# Side-chain preferences of a minibinder against a Penicillium NmrA-like protein

A phenylalanine on one helix of an NmrA-like domain-containing protein from Penicillium lies among the aromatic side chains of a 76-residue minibinder. This protein, or possibly one domain of it, is the target considered here. All structures and binding effects described are computed, and none is measured.

Target sequence: MGLADFMKGGEHEAAASEIMNMDISTELSAPLVAKHLVYQAAGGYDKVCEARGKPESIEKAQEMMSLFWTAFLAKFIENGVKIDNEAEVKSEAERLSKQVLIDSGEYQS

Starting binder: KMTIKELWIKILKEFKRLAEKLAEKVKKIKEEKKGDDDDDEEVAEEIEQMLEILIELFFYFEAAMEAAEEEEEEKQ

The phenylalanine is the target's Phe72, and it meets the binder's Trp8, Phe15 and Phe61. The binder's N-terminal loop and first helix cover the target's Met20 to Ile24 and Ala71 to Asn79, while its second helix runs along the target's Gln40 to Arg52. Each mutant is built on the best design so far and compared with it.

## 1. Y60F

Here Y60F is predicted to raise binding. The binder's Tyr60, on the second helix, packs against the target's Gly43, Gly44 and Lys47 and hydrogen-bonds to the backbone of Gln40. Phenylalanine keeps the packing and gives up the bond, which suggests that the hydroxyl does not repay the cost of shedding water. The edit is carried forward.

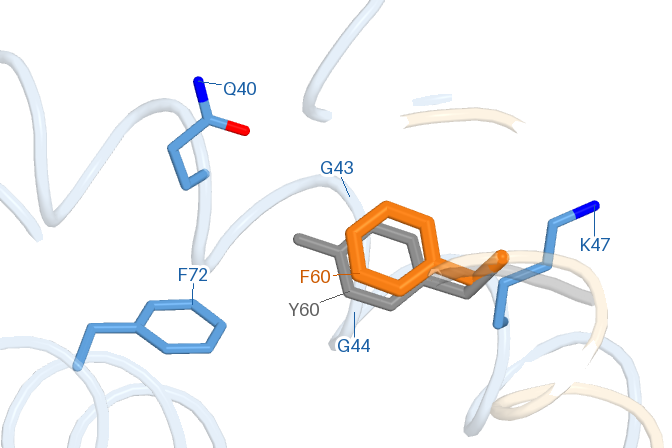
Y60F beside the target's Gln40, Gly43, Gly44 and Lys47, with the old side chain in gray, the new one in orange and target residues in blue. The close-ups each come from a single predicted structure, whose polar contacts are dashed; some don't hold up in repeat predictions, and the text doesn't count them.

## 2. E46K and E56K

The pair E46K and E56K is predicted to outperform the best design so far. The binder's Glu56 sits near the target's like-charged Glu50, whereas Lys56 forms a salt bridge with it and packs on Lys47 and Ala51. E46K sacrifices a salt bridge to the target's Arg52. Turning repulsion into attraction probably explains the gain, although neither edit is tested alone. Both are kept.

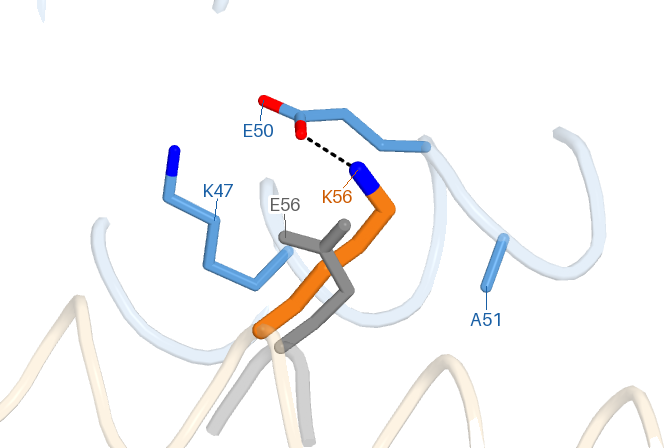
E56K with the target's Lys47, Glu50 and Ala51.

## 3. F15W and F60W

Adding F15W and F60W to the binder is expected to weaken binding. Trp15 retains the old ring's contacts with the target's Ala71, Phe72 and Lys75. Trp60 extends to the target's Gln40 and Phe72, while the binder's Phe61 loses its hold on Phe72. The larger rings may crowd this aromatic cluster, and both are discarded.

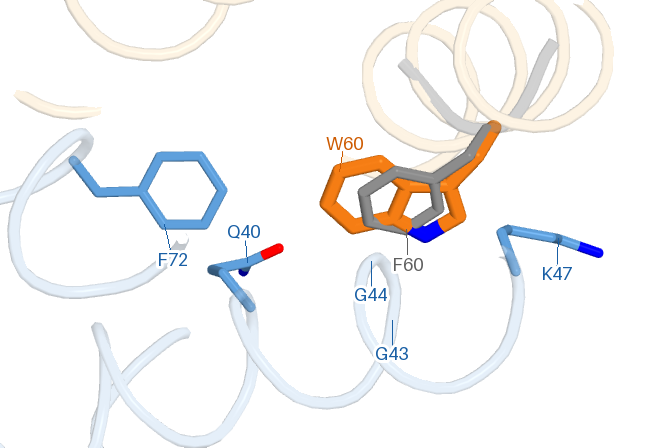
F60W among the target's Gln40, Gly43, Gly44, Lys47 and Phe72.

## 4. K56D and E71F

Here K56D and E71F lower predicted binding sharply. Asp56 pairs with the target's Arg52 but abandons the bridge to Glu50 and the packing on Lys47 and Ala51. The binder's residue 71 only grazes the target near Ser17, before and after. The short, acidic aspartate is the likelier cause, and the mutant is set aside.

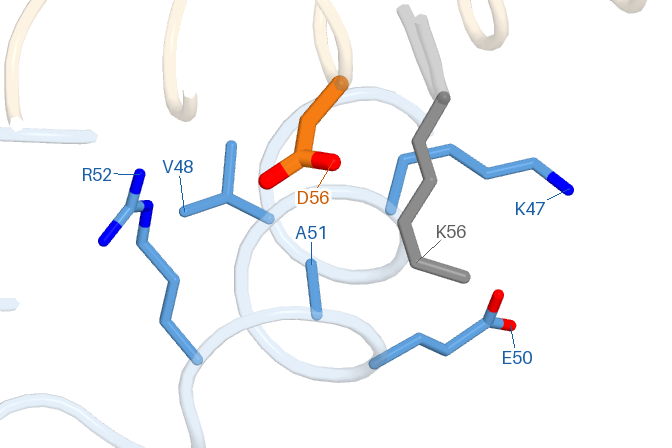
K56D with the target's Lys47, Glu50, Ala51 and Arg52.

## 5. I53W and F60Q

The combination of I53W and F60Q falls far below the best design so far in predicted binding. The binder's Ile53 normally rests on the target's Val48, Ala51 and Arg52, and Phe60 on Gly43, Gly44 and Lys47. The mutant cannot be placed reliably, so its contacts are unknown. Either added bulk or the loss of a flat, nonpolar ring could unseat the second helix.

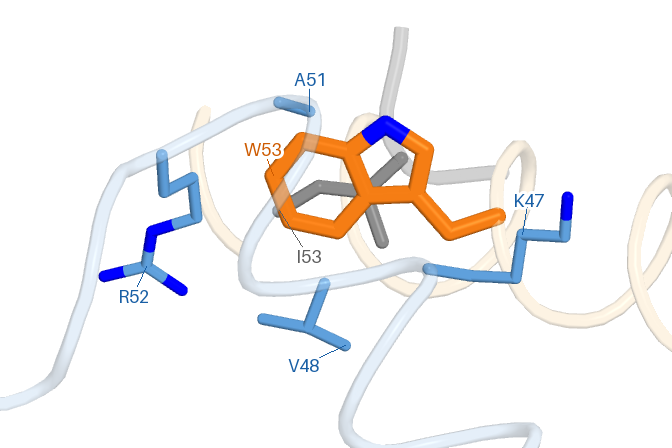
I53W near the target's Lys47, Val48, Ala51 and Arg52.

## 6. F15Y and Q49F

Introducing F15Y and Q49F is expected to make binding weaker. Tyr15 still packs on the target's Phe72 and Lys75, but trades packing on Ala71 for a hydrogen bond to its backbone. Phe49 loses the contact that the binder's glutamine makes with the target's Arg52. Either change could be responsible, and neither is retained.

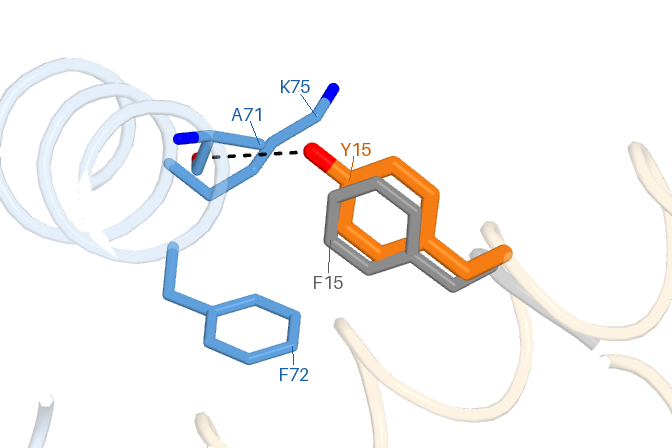
F15Y against the target's Ala71, Phe72 and Lys75.

## 7. W8S

Here W8S is predicted to reduce binding greatly. The binder's Trp8, on the first helix, spans the target's Met20, His36, Gln40, Phe72 and Phe76. With serine, no dependable binding arrangement emerges. Since this is the only edit, the loss belongs to position 8, presumably because a small polar group cannot fill the largely hydrophobic space.

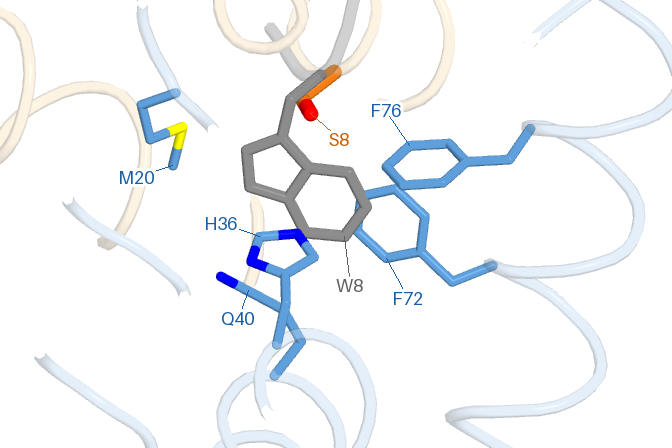
W8S amid the target's Met20, His36, Gln40, Phe72 and Phe76.

## 8. K5G and I53Y

With K5G and I53Y, the mutant is predicted to trail the best design so far by a wide margin. Gly5 preserves a backbone hydrogen bond to the target's Met20 but no longer packs on it, and glycine tends to destabilize helices. Tyr53 keeps the target's Ala51 while losing Val48 and Arg52. Both helices give up packing, so the cost may be shared.

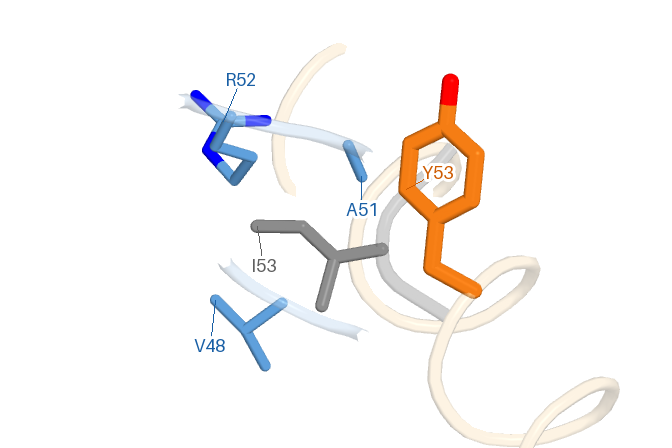
I53Y with the target's Val48, Ala51 and Arg52.

## 9. K1S and E71F

Adding K1S and E71F is expected to make binding tighter. The binder's Lys1 only brushes the target's Asp23, whereas Ser1 hydrogen-bonds to it. Near the other end of the binder, Phe71 turns a glancing contact into packing on the target's Ser17. Either may supply the gain, and both are carried forward. The presence of E71F here also points to K56D as the liability in mutant 4.

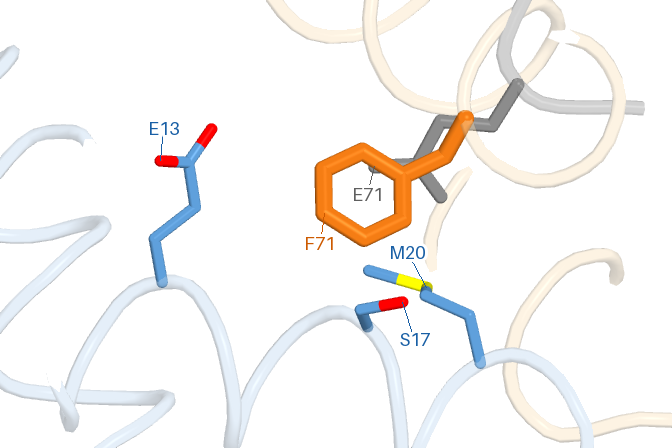
E71F beside the target's Glu13, Ser17 and Met20.

## 10. K5I and W8S

Here K5I and W8S cause a large drop in predicted binding. The binder's Lys5 and Trp8 both normally pack on the target's Met20, but this mutant has no trustworthy placement. Losing the tryptophan is probably sufficient, as in mutant 7, so little can be learned about isoleucine at position 5.

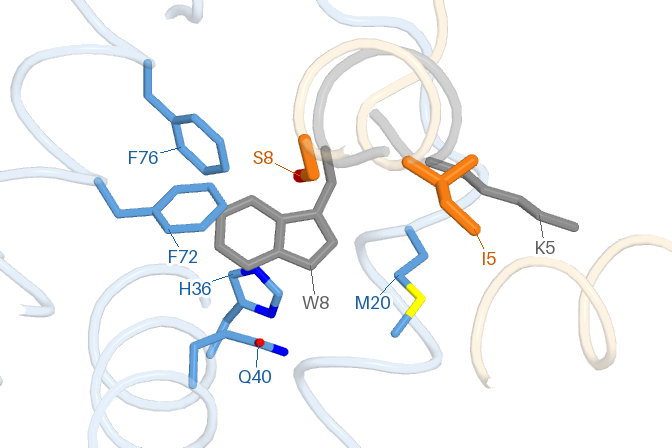
K5I and W8S near the target's Met20, His36, Gln40, Phe72 and Phe76.

## 11. I53K and F59A

The pair I53K and F59A is predicted to perform far worse than the best design so far. Lys53 loses the isoleucine's packing and merely skims the target's Lys47, Glu50 and Ala51. The binder shifts, and its Lys10 stops hydrogen-bonding to the target's Asn79. A charged side chain probably suits the surface at the target's Val48 poorly. The binder's residue 59 has no lasting target contact in either form, though alanine could loosen the fold.

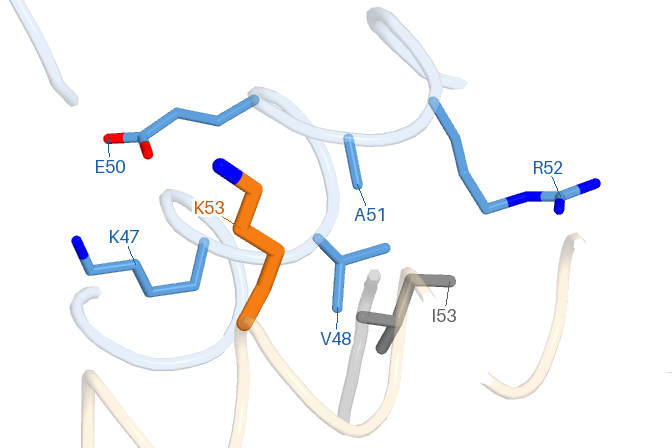
I53K with the target's Lys47, Val48, Glu50, Ala51 and Arg52.

## 12. W8S

Adding W8S to the binder that now carries Ser1 and Phe71 is expected to make binding much weaker. This time a complex can be modelled, and Ser8 touches only the target's Phe72, leaving Met20, His36, Gln40 and Phe76. The binder's Leu7 and Leu12 pick up the target's Phe76 and Phe72, respectively, but evidently cannot replace the tryptophan.

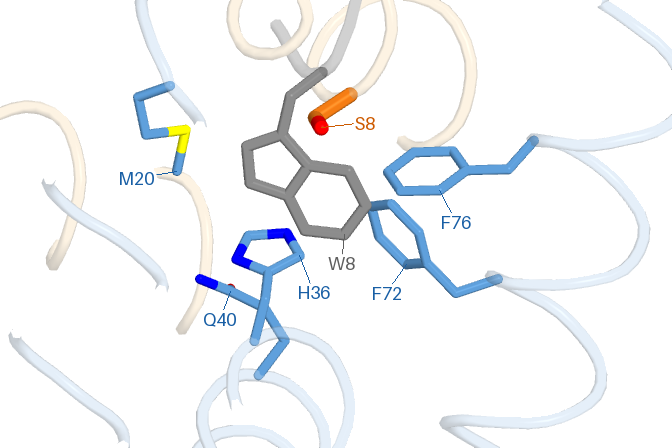
W8S with the target's Met20, His36, Gln40, Phe72 and Phe76.

## 13. K75E

Here K75E keeps predicted binding about steady. The binder's Lys75, near the end of the second helix, hydrogen-bonds to the target's Asn21 in the starting design but has no persistent contact by this stage. Glutamate makes none either, which fits the indifference to charge. The edit is not adopted.

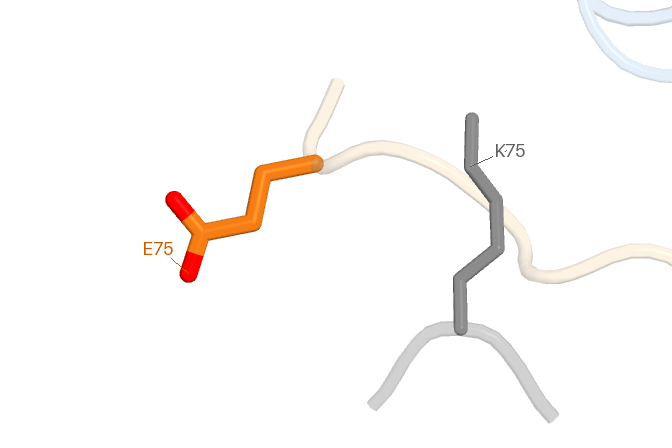
K75E, with the old binder laid onto the new pose and no target residue close enough to draw.

## 14. I4F and L12T

Together, I4F and L12T are predicted to fall well short of the best design so far. Phe4 keeps the isoleucine's contacts with the target's Ile19, Met20, Met22, Ile24 and Val81 and adds Asp23, Leu28 and Phe76. However, the binder moves, and its second helix loses some packing around the target's Val48 to Arg52. The binder's residue 12 has no steady target contact before or after, but threonine favors helices less than leucine and may disturb the fold.

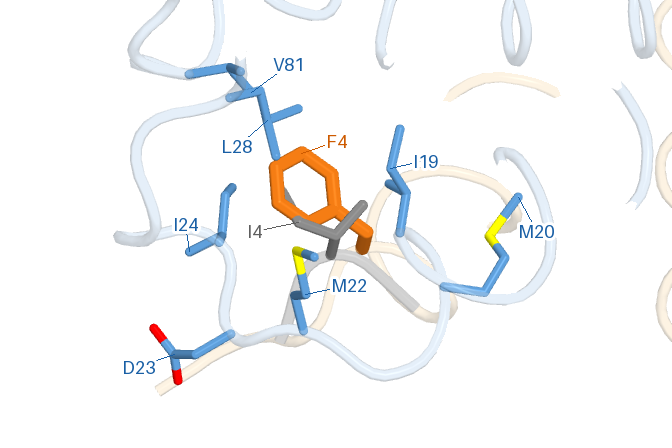
I4F among the target's Ile19, Met20, Met22, Ile24, Leu28 and Val81.

## 15. K5V and F61I

Introducing K5V and F61I is expected to weaken binding. Val5 maintains both the backbone hydrogen bond and the packing with the target's Met20. Ile61 loses the old ring's contact with the target's Phe72, which the binder's Phe60 now touches. The missing aromatic contact is the more visible explanation, although valine could also strain the first helix.

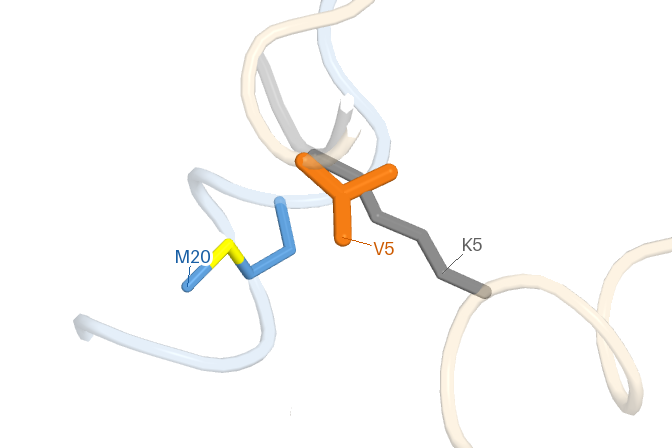
K5V beside the target's Met20.

## 16. L57S and E72T

Here L57S and E72T lower predicted binding substantially. The binder's Leu57 packs on the target's Phe68, and the small, polar serine loses that contact. The binder's Glu72 has only a marginal contact with the target's Asn21, which threonine drops. The loss of hydrophobic packing at position 57 therefore seems the more probable cause.

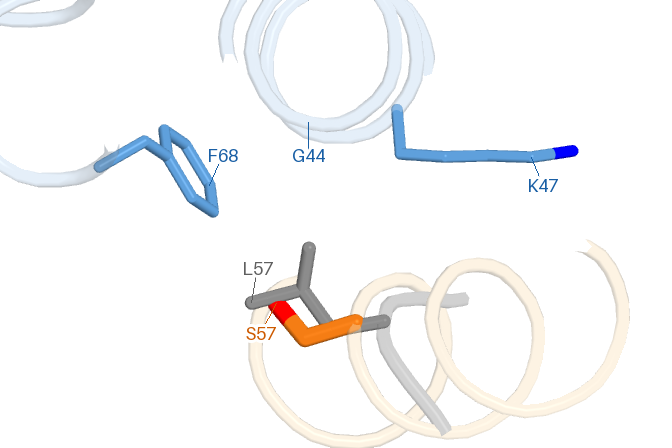
L57S near the target's Gly44, Lys47 and Phe68.

## 17. T3K and I4F

The set T3K and I4F is predicted to roughly match the best design so far. Like the threonine it replaces, Lys3 only skirts the target around Met20 to Ile24. Phe4 retains the backbone hydrogen bond to the target's Met22, gains Asp23 and Leu28, and loses Met20. The ring thus appears tolerable, which casts suspicion on L12T in mutant 14. Neither edit is kept.

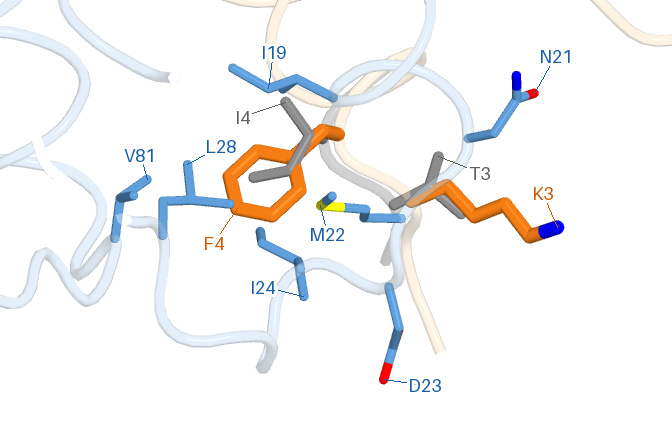
T3K and I4F with the target's Ile19, Met22, Asp23, Ile24, Leu28 and Val81.

## 18. W8M and E14Q

Adding W8M and E14Q is expected to make binding far weaker. Met8 reaches the same target residues as tryptophan, though a flexible chain may fill the space less well than a rigid ring. Gln14 reduces the binder's salt bridge with the target's Lys75 to a faint contact. The two effects cannot be separated here.

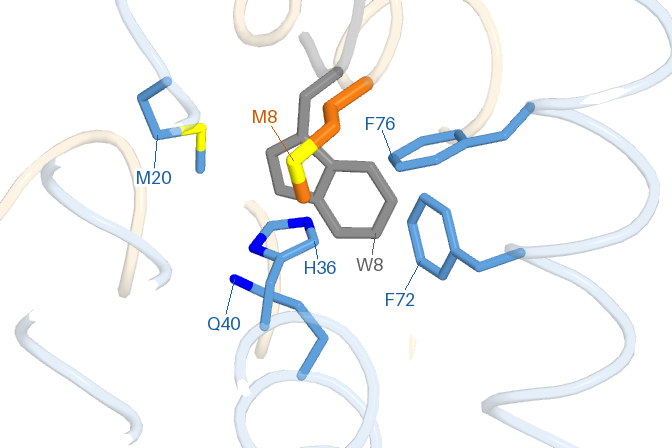
W8M amid the target's Met20, His36, Gln40, Phe72 and Phe76.

## 19. E20S and V43E

Here E20S and V43E leave predicted binding essentially unchanged. These binder positions lie on the first and second helices, respectively, and neither engages the target consistently before or after editing. A neutral result fits that location, and the edits are not retained.

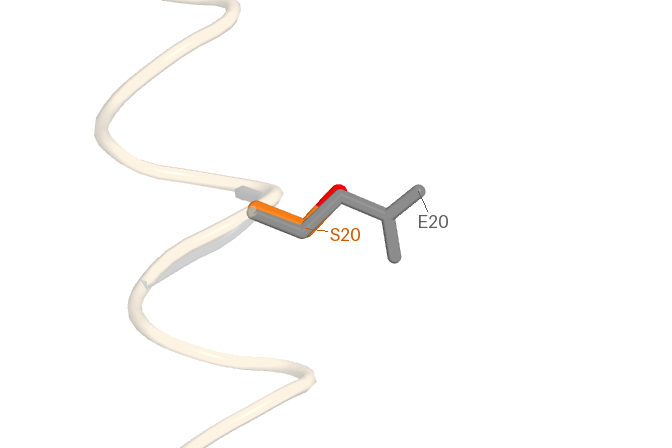
E20S, with no target residue near enough to be drawn.

## What the target wants from a binder

The best design overall is mutant 9, which carries K1S, E46K, E56K, Y60F and E71F. It is predicted to bind far better than the starting design, with a confidently modelled interface.

Final binder: SMTIKELWIKILKEFKRLAEKLAEKVKKIKEEKKGDDDDDEEVAEKIEQMLEILIKLFFFFEAAMEAAEEFEEEKQ

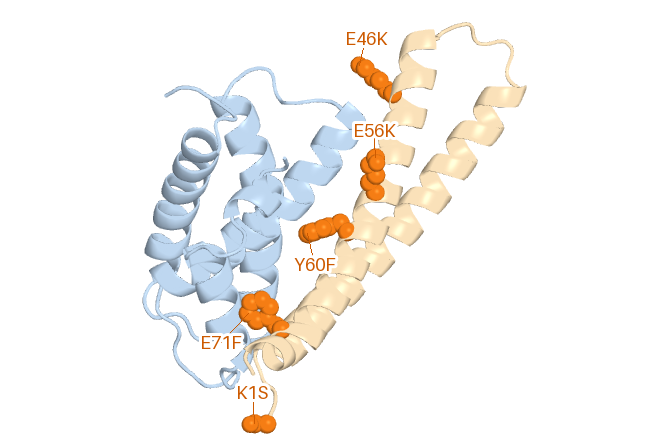
The final complex, with the target in pale blue, the binder in pale orange and side chains that differ from the start as orange spheres.

The predictions most clearly favor a large aromatic residue at binder position 8, with tryptophan lying between the target's Met20, Phe72 and Phe76. At position 60 they prefer phenylalanine to tyrosine over the target's Gly43 and Gly44.

The other preferences rest on paired edits and are less certain. They favor phenylalanines at binder positions 15 and 61 around the target's Phe72, leucine at 57 against Phe68, isoleucine at 53 against Val48, and isoleucine or phenylalanine at 4 beside Ile19 and Ile24. Charges are best matched, with the binder's Lys56 facing the target's Glu50 and its Glu14 facing the target's Lys75. At the edges, the binder's Ser1 and Phe71 may help by engaging the target's Asp23 and Ser17.

The predictions argue against small polar residues at binder positions 8 and 57, an acid at 56, and bulky or charged residues at 53. Enlarging the rings at 15 and 60 together is also disfavored, and an added contact or hydrogen bond does not by itself signal better predicted binding.